Designing a helical minibinder against a DUF1364 domain-containing protein

The site on this DUF1364 domain-containing protein from Pseudomonadota poses a problem of mixed chemistry. A helical face bearing leucine, valine and alanine lies among acidic and basic side chains, next to a glycine-containing loop. A binder must cover the nonpolar surface while accommodating the polar groups around it. All structures and binding effects described here come from computed models of the complex, not from measurement.

The target sequence is MNPKLRQSARGRECTLRLAGACNRNPETTVLCHVKTGGMGRKCPDTAAFFGCSDCHSIYDRADSRWMDYGQDYLAAQALRALVETHEIWKTEGLLNA

The starting design, an 88-residue minibinder, is SILKRVVRESKELLKLAKRRGVSKKARDDLQNSIEAVENRTASAKTVEEFKELLSLMLKAKSLFSKKEFKKAMQTLMKLYITIIAVIN

Modelled complex:
Amino acid sequence: MNPKLRQSARGRECTLRLAGACNRNPETTVLCHVKTGGMGRKCPDTAAFFGCSDCHSIYDRADSRWMDYGQDYLAAQALRALVETHEIWKTEGLLNA
Amino acid sequence: SILKRVVRESKELLKLAKRRGVSKKARDDLQNSIEAVENRTASAKTVEEFKELLSLMLKAKSLFSKKEFKKAMQTLMKLYITIIAVIN
Repeated sequence: MNPKLRQSARGRECTLRLAGACNRNPETTVLCHVKTGGMGRKCPDTAAFFGCSDCHSIYDRADSRWMDYGQDYLAAQALRALVETHEIWKTEGLLNA
Repeated sequence: SILKRVVRESKELLKLAKRRGVSKKARDDLQNSIEAVENRTASAKTVEEFKELLSLMLKAKSLFSKKEFKKAMQTLMKLYITIIAVIN
């Protein structure tokens, strides 16, 4: 596990950016692990996106607003956010073997 | 060869993903990542990695066909992470 990836979320803009919910506050951004189809085991930190506190809570379904989006939409947005987060990591040289 | 199967299946999967609204950025990045896989030198370990990629691609295609879109997206995310592990 590479702590650089968790630190890279600090002060970063949310990549999930759920319309109507994203607070756009980089101070709340954390590394959010994606759901990949039901292992329930620890995901590697590469399986993640930058999520603000509101988007994170909705994606994890801790916040009931997830119902307004639906799980299909949230999964599609998480895929986009994952890819965008990896682009940032590549540009900054943070993906080491 | 297994690599040629991986490339062929990825193209079909990306066409299905496009019809189901997967973003252009995600589709382009997946395609670029598979092209990076093509440039790898084949080995016994690489063959097993290619079999895993193929399995995930076939699973995602099946899920799209069944209209299980959440699960299809989750499988695409697992595929993407697996590709990154293969090329790094």

In the starting model, binder helix 4 lies across the target from Gln71 to His86 and reaches the loop at Val34 to Thr36, while binder helix 2 approaches target Leu79, Val83 and Glu87. Substitutions are always in the binder. Each mutant is built on and compared with the template, the best design so far, which at first is the starting design.

The first mutant changes glutamine 74 to tyrosine and tyrosine 80 to asparagine, both in helix 4, and is expected to be a much weaker binder. In the template, Gln74 rests against target Lys35 and Thr36, and Tyr80 covers target Leu82, Val83 and His86. Asparagine is probably too short and polar to replace that ring, but the mutant yields no reliable pose in which to check.

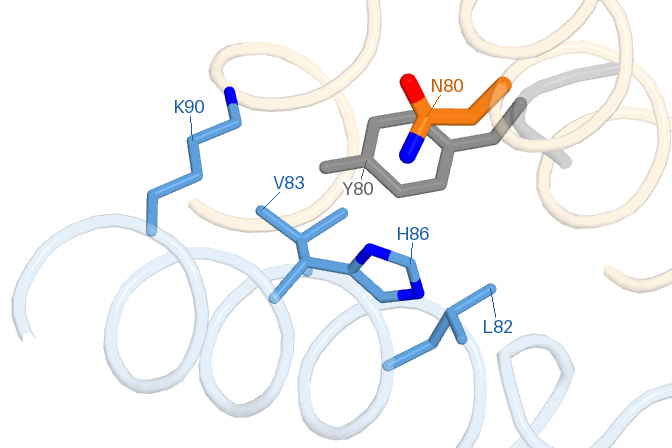
Tyrosine 80 to asparagine, overlaid on the template pose near target Leu82, Val83 and His86, with the old side chain gray, the new one orange and target residues blue. Here and below, any dashes link polar atoms that lie close in one sampled model; the text goes by what most predictions agree on, which may be fewer bonds.

Changing lysine 25 to alanine in helix 2 and tyrosine 80 to tryptophan scores far below the template. Tryptophan retains the tyrosine's target partners, whereas alanine gives up a salt bridge to target Glu87 and packing on Val83 and Glu84. The missing lysine is the more visible loss, although the larger ring may also fit poorly.

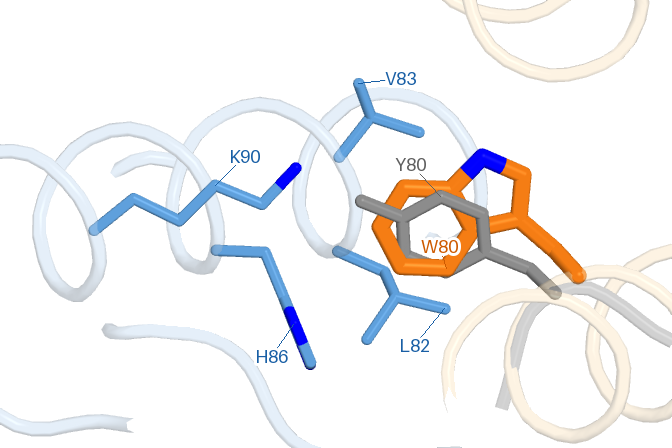
Tyrosine 80 to tryptophan, with target Leu82, Val83, His86 and Lys90.

Aspartate 29 to leucine in helix 2, with glutamine 74 to methionine, is predicted to diminish binding. Leucine removes a negative charge near target Glu87 and still touches Val83, and methionine extends the loop contact to target Gly37. These apparent gains do not explain the result, though binder Tyr80 does lose contact with target Val83.

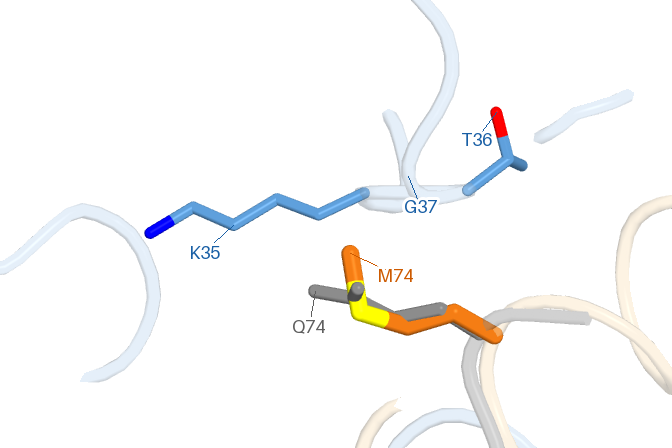
Glutamine 74 to methionine, with target Lys35, Thr36 and Gly37.

The pairing of serine 23 to alanine, in a loop, and methionine 77 to lysine, in helix 4, is predicted to be severely damaging. No dependable pose emerges. Ser23 only grazes target Arg80, but Met77 sits among target Val34, Ala78, Leu79 and Leu82, where burying a charge would plausibly be costly.

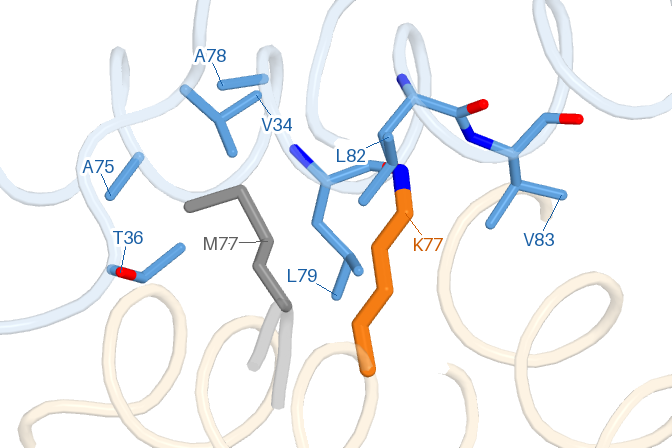
Methionine 77 to lysine, overlaid on the template pose near target Val34, Ala78, Leu79 and Leu82.

A mutant combining phenylalanine 69 to tyrosine, tyrosine 80 to lysine and isoleucine 81 to valine, all in helix 4, scores far below the template. Originally Phe69 touches target Asp72, and Ile81 meets target Ala47 and Leu82. The new pose is uncertain, but losing the ring at 80 and shortening its neighbor may uncover Leu82 from two sides.

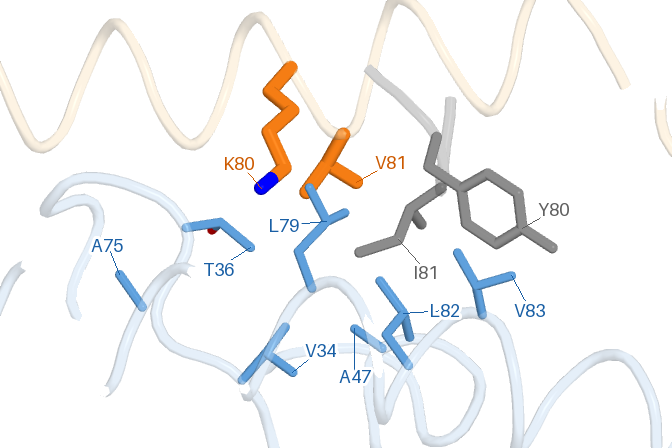
Tyrosine 80 to lysine and isoleucine 81 to valine, overlaid on the template pose near target Ala47, Leu82 and Val83.

Leucine 76 to glutamate, methionine 77 to tyrosine and isoleucine 84 to valine, again in helix 4, are together expected to give a far weaker binder. The complex cannot be modelled with confidence. Leu76 and Met77 both pack against target Leu79, which may suit neither an acid nor a rigid ring beside it; Ile84 only brushes target His86.

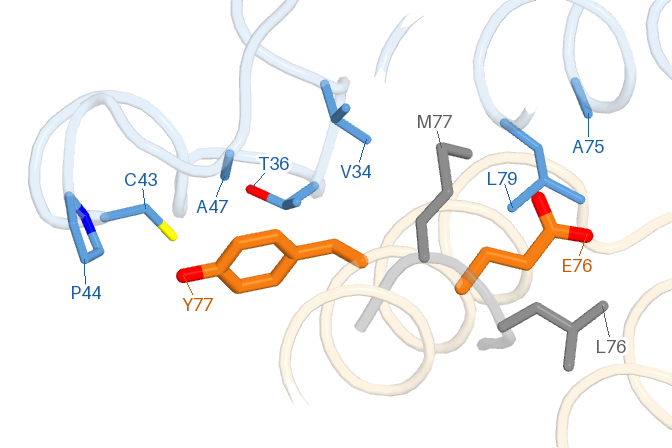
Methionine 77 to tyrosine and leucine 76 to glutamate, with target Val34, Thr36, Ala75 and Leu79.

Substituting alanine 26 to arginine in helix 2 and isoleucine 81 to phenylalanine is predicted to diminish binding sharply. Ala26 lies against target Leu79, and Ile81 against target Ala47 and Leu82. Both replacements add bulk at close contacts, so crowding is possible, although no trustworthy pose confirms it.

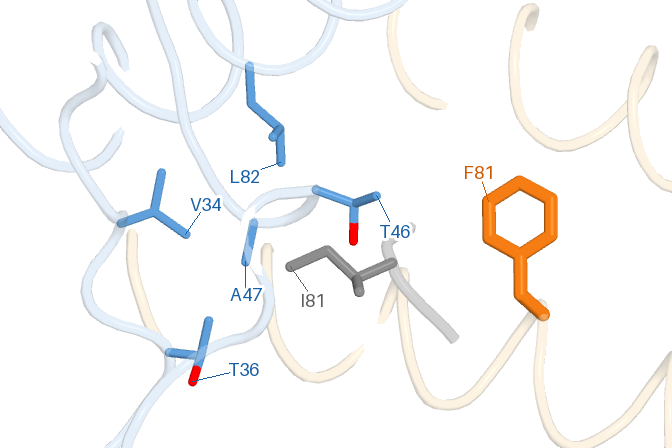
Isoleucine 81 to phenylalanine, overlaid on the template pose near target Val34, Ala47 and Leu82.

Leucine 76 to glutamine with tyrosine 80 to arginine also scores far below the template. The mutant finds no settled placement. Polar groups replace the side chains covering target Leu79, Leu82 and Val83, presumably a poor match for this hydrocarbon surface.

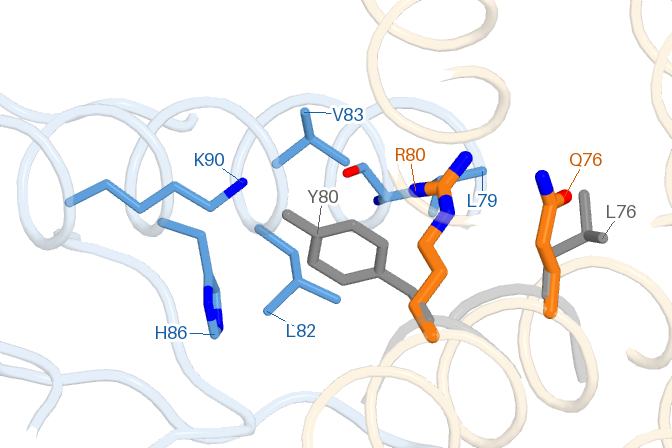
Tyrosine 80 to arginine and leucine 76 to glutamine, overlaid on the template pose near target Leu79, Leu82, Val83 and His86.

Isoleucine 2 to glutamate in helix 1, aspartate 29 to asparagine and lysine 70 to phenylalanine in helix 4 are jointly predicted to boost binding. Asparagine turns a likely repulsion from target Glu87 into a hydrogen bond. Phenylalanine gives up the lysine's hydrogen bonds to target Gln71 and Asp72 but packs on Gln71 and Ala75. Position 2 makes no lasting contact before or after. The credit cannot be divided, and all three substitutions enter the template.

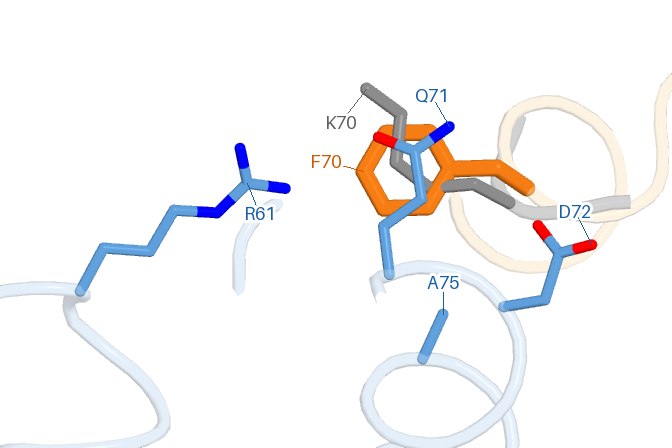
Lysine 70 to phenylalanine, with target Arg61, Gln71, Asp72 and Ala75.

Phenylalanine 70 to tyrosine, glutamine 74 to lysine and methionine 77 to alanine are predicted to be tolerated, with about no net change. Tyrosine keeps the ring's packing and adds hydrogen bonds to target Arg61 and Asp72, while lysine spreads from target Thr36 to Lys35 and Gly37. Alanine scarcely reaches the methionine's nonpolar partners. Gains may offset a loss, but methionine is evidently dispensable in this combination. The template is retained.

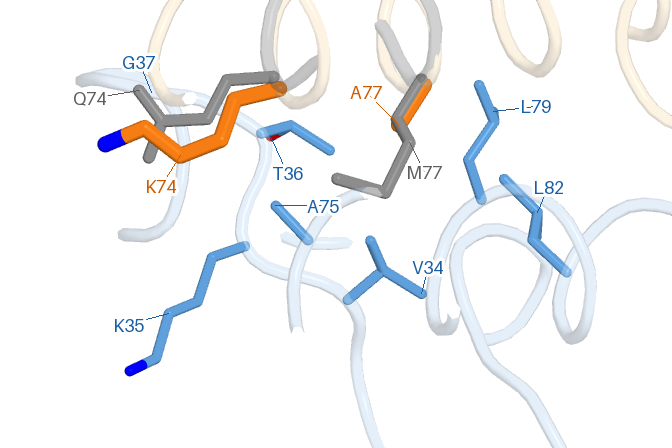
Methionine 77 to alanine and glutamine 74 to lysine, with target Val34, Lys35, Thr36, Gly37, Leu79 and Leu82.

Lysine 25 to arginine, with methionine 73 to leucine and leucine 76 to phenylalanine in helix 4, scores about level with the template and is not carried forward. Arginine preserves the salt bridge to target Glu87, Leu73 still covers target Ala75 and Ala76, and Phe76 still meets target Leu79. Each keeps the chemical character of its position, which probably explains the tolerance.

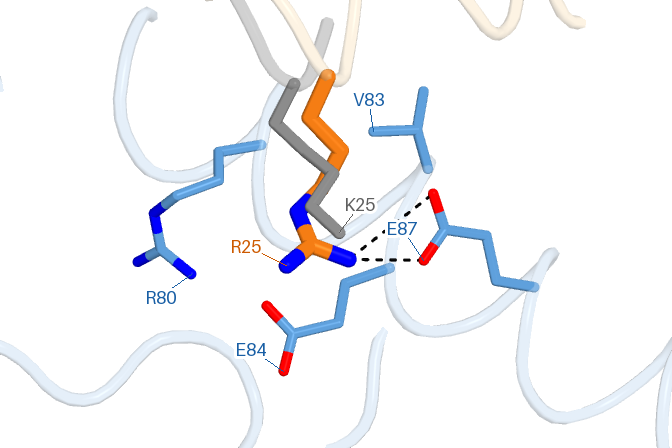
Lysine 25 to arginine, with target Arg80, Val83, Glu84 and Glu87.

The mutant carrying phenylalanine 69 to tryptophan and isoleucine 84 to histidine is expected to be a weaker binder. Tryptophan keeps target Asp72 but loses Ala76, and histidine leaves target His86, on which Ile84 packs in this template, to graze Lys90. Binder Asn29 also loses its hydrogen bond to target Glu87, suggesting that the disturbance spreads.

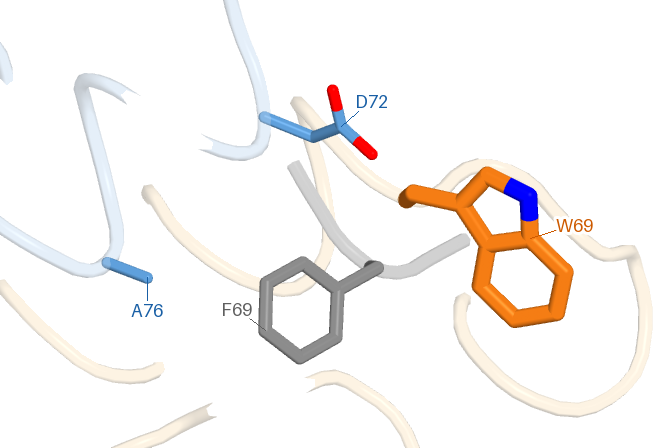
Phenylalanine 69 to tryptophan, with target Asp72 and Ala76.

Glutamine 74 to histidine with isoleucine 84 to leucine is predicted to be highly damaging. Histidine adds a hydrogen bond to the backbone of target Lys35, and leucine still touches target His86, so local contacts offer little explanation. Farther away, binder Lys25 forms a salt bridge to target Glu84 but loses its packing on Val83, Glu84 and Glu87.

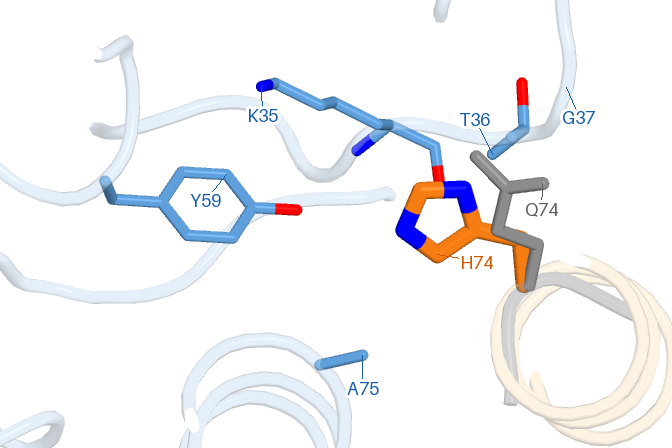
Glutamine 74 to histidine, with target Lys35, Thr36 and Gly37.

Combining asparagine 29 to aspartate, isoleucine 81 to methionine and isoleucine 84 to alanine scores far below the template. Aspartate replaces the hydrogen bond to target Glu87 with a like charge, and alanine no longer reaches target His86. Methionine adds contacts with target Thr46 and His86, but these apparently do not compensate.

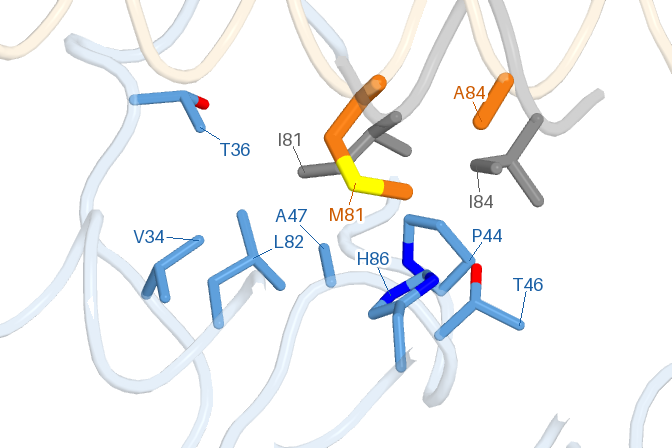
Isoleucine 81 to methionine and isoleucine 84 to alanine, with target Thr46, Ala47, Leu82 and His86.

Asparagine 29 to glutamine, lysine 78 to glutamine in helix 4 and isoleucine 84 to leucine are predicted to diminish binding. Gln29 keeps the hydrogen bond to target Glu87, Gln78 gains one to target Thr36, and Leu84 stays on target His86. Only the packing of binder Lys25 on Glu87 disappears, leaving the decline largely unexplained. Both mutants with Leu84 fall, hinting that isoleucine's shape matters.

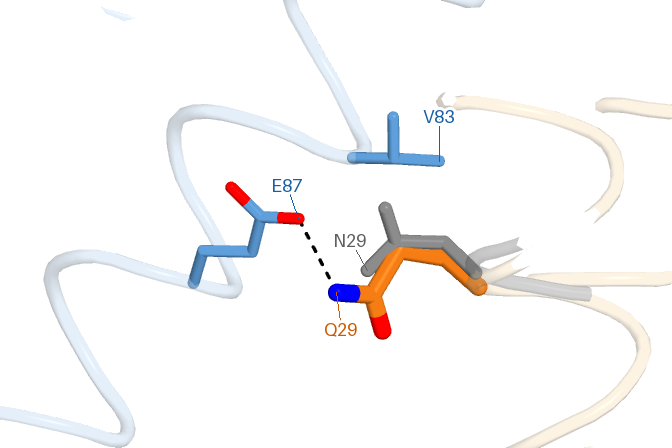
Asparagine 29 to glutamine, with target Val83 and Glu87.

Alanine 44 to serine in helix 3 and alanine 72 to valine in helix 4 are predicted to be advantageous, and both join the template. Neither alanine touches the target steadily; afterward, serine merely grazes target Ala97 and valine remains out of contact. The pose shifts, however. Binder Lys25 loses its packing, helix 3 brings Phe50 onto target Leu79 and Lys51 into a salt bridge with target Glu87, and binder Glu2 meets target Met39. The benefit is probably indirect, perhaps through altered packing of the binder's own helices.

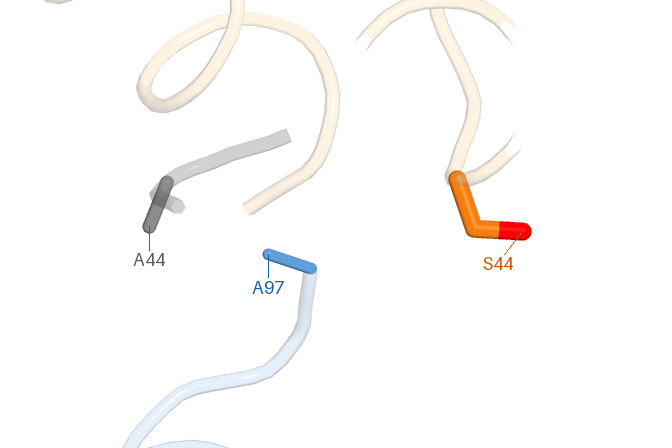
Alanine 44 to serine near target Ala97, with the earlier binder overlaid on the new pose.

Glutamate 2 to isoleucine with leucine 54 to isoleucine in helix 3 scores below the new template. Both positions keep their target partners, Met39 and Leu79 respectively. Yet binder Phe50 and Tyr80 lose Leu79, and binder Lys66 loses its salt bridge to target Asp72. Branching nearer the backbone at position 54 may unsettle the packing around Leu79.

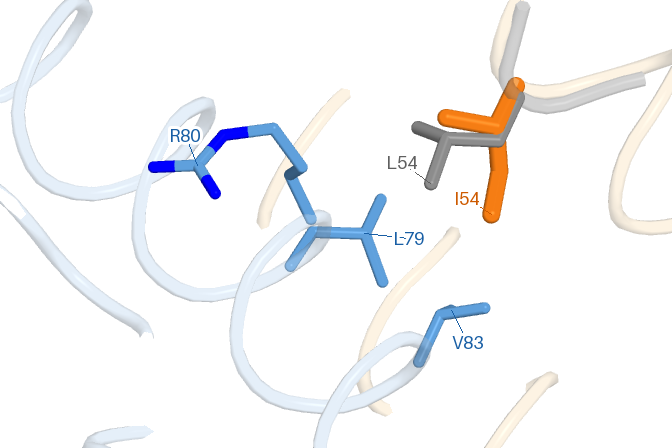
Leucine 54 to isoleucine, with target Leu79, Arg80 and Val83.

Glutamate 2 to glutamine, serine 44 to aspartate and lysine 51 to methionine are expected to make a much weaker binder. Glutamine hardly reaches target Met39, and aspartate has no stable contact. Methionine forfeits the salt bridge to target Glu87 and settles on Leu82, Val83 and His86 as the pose moves again. The lost charge pair is a plausible cause, though it is not tested alone.

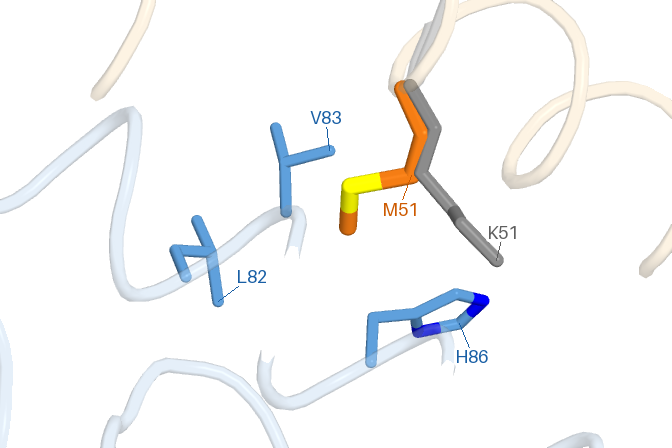
Lysine 51 to methionine near target Leu82, Val83 and His86, with the earlier binder overlaid on the new pose.

The best design overall is therefore the template carrying Glu2, Asn29, Ser44, Phe70 and Val72. It has a confidently modelled interface and is expected to be a much stronger binder than the starting design.

Its sequence is SELKRVVRESKELLKLAKRRGVSKKARDNLQNSIEAVENRTASSKTVEEFKELLSLMLKAKSLFSKKEFFKVMQTLMKLYITIIAVIN

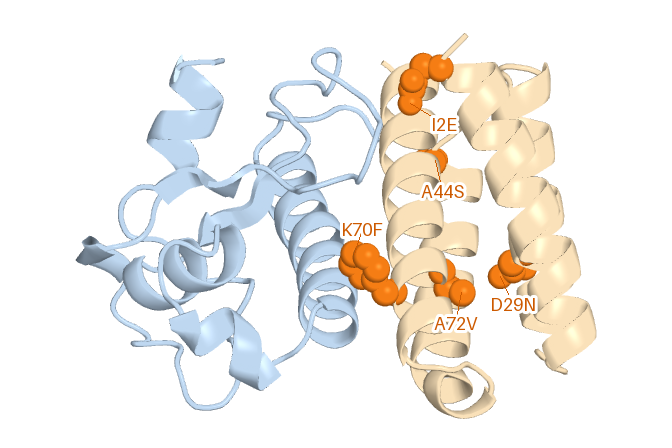
The final complex, with the target pale blue, the binder pale orange and side chains that differ from the start as orange spheres.

The predictions favor a binder that covers the target's nonpolar helical face and pairs the acids at either end. In the final pose, binder Phe50, Leu54, Met77 and Tyr80 surround target Leu79, with Tyr80 also covering Leu82 and Val83 and hydrogen bonding to His86. Binder Phe70 and Met73 cover target Ala75, Ile81 meets target Met39, Pro44 and Ala47, and Ile84 rests on target His86. The favored side chains are tyrosine at 80, isoleucine at 81 and 84, an aromatic ring at 70, and nonpolar residues at 73, 76 and 77, where some change in size is tolerated.

At the margins, the models favor a positive charge facing target Glu87, supplied first by binder Lys25 and finally by Lys51, and they pair binder Lys61 and Lys66 with target Asp72. They argue against charged or small polar residues at 76, 77 and 80, added bulk at 81, and removal of the partner for Glu87. An acid beside Glu87 also looks undesirable, although binder Glu48 remains there in the best design. Because every mutant combines substitutions, these preferences are inferences, and additional contacts alone do not guarantee a better predicted binder.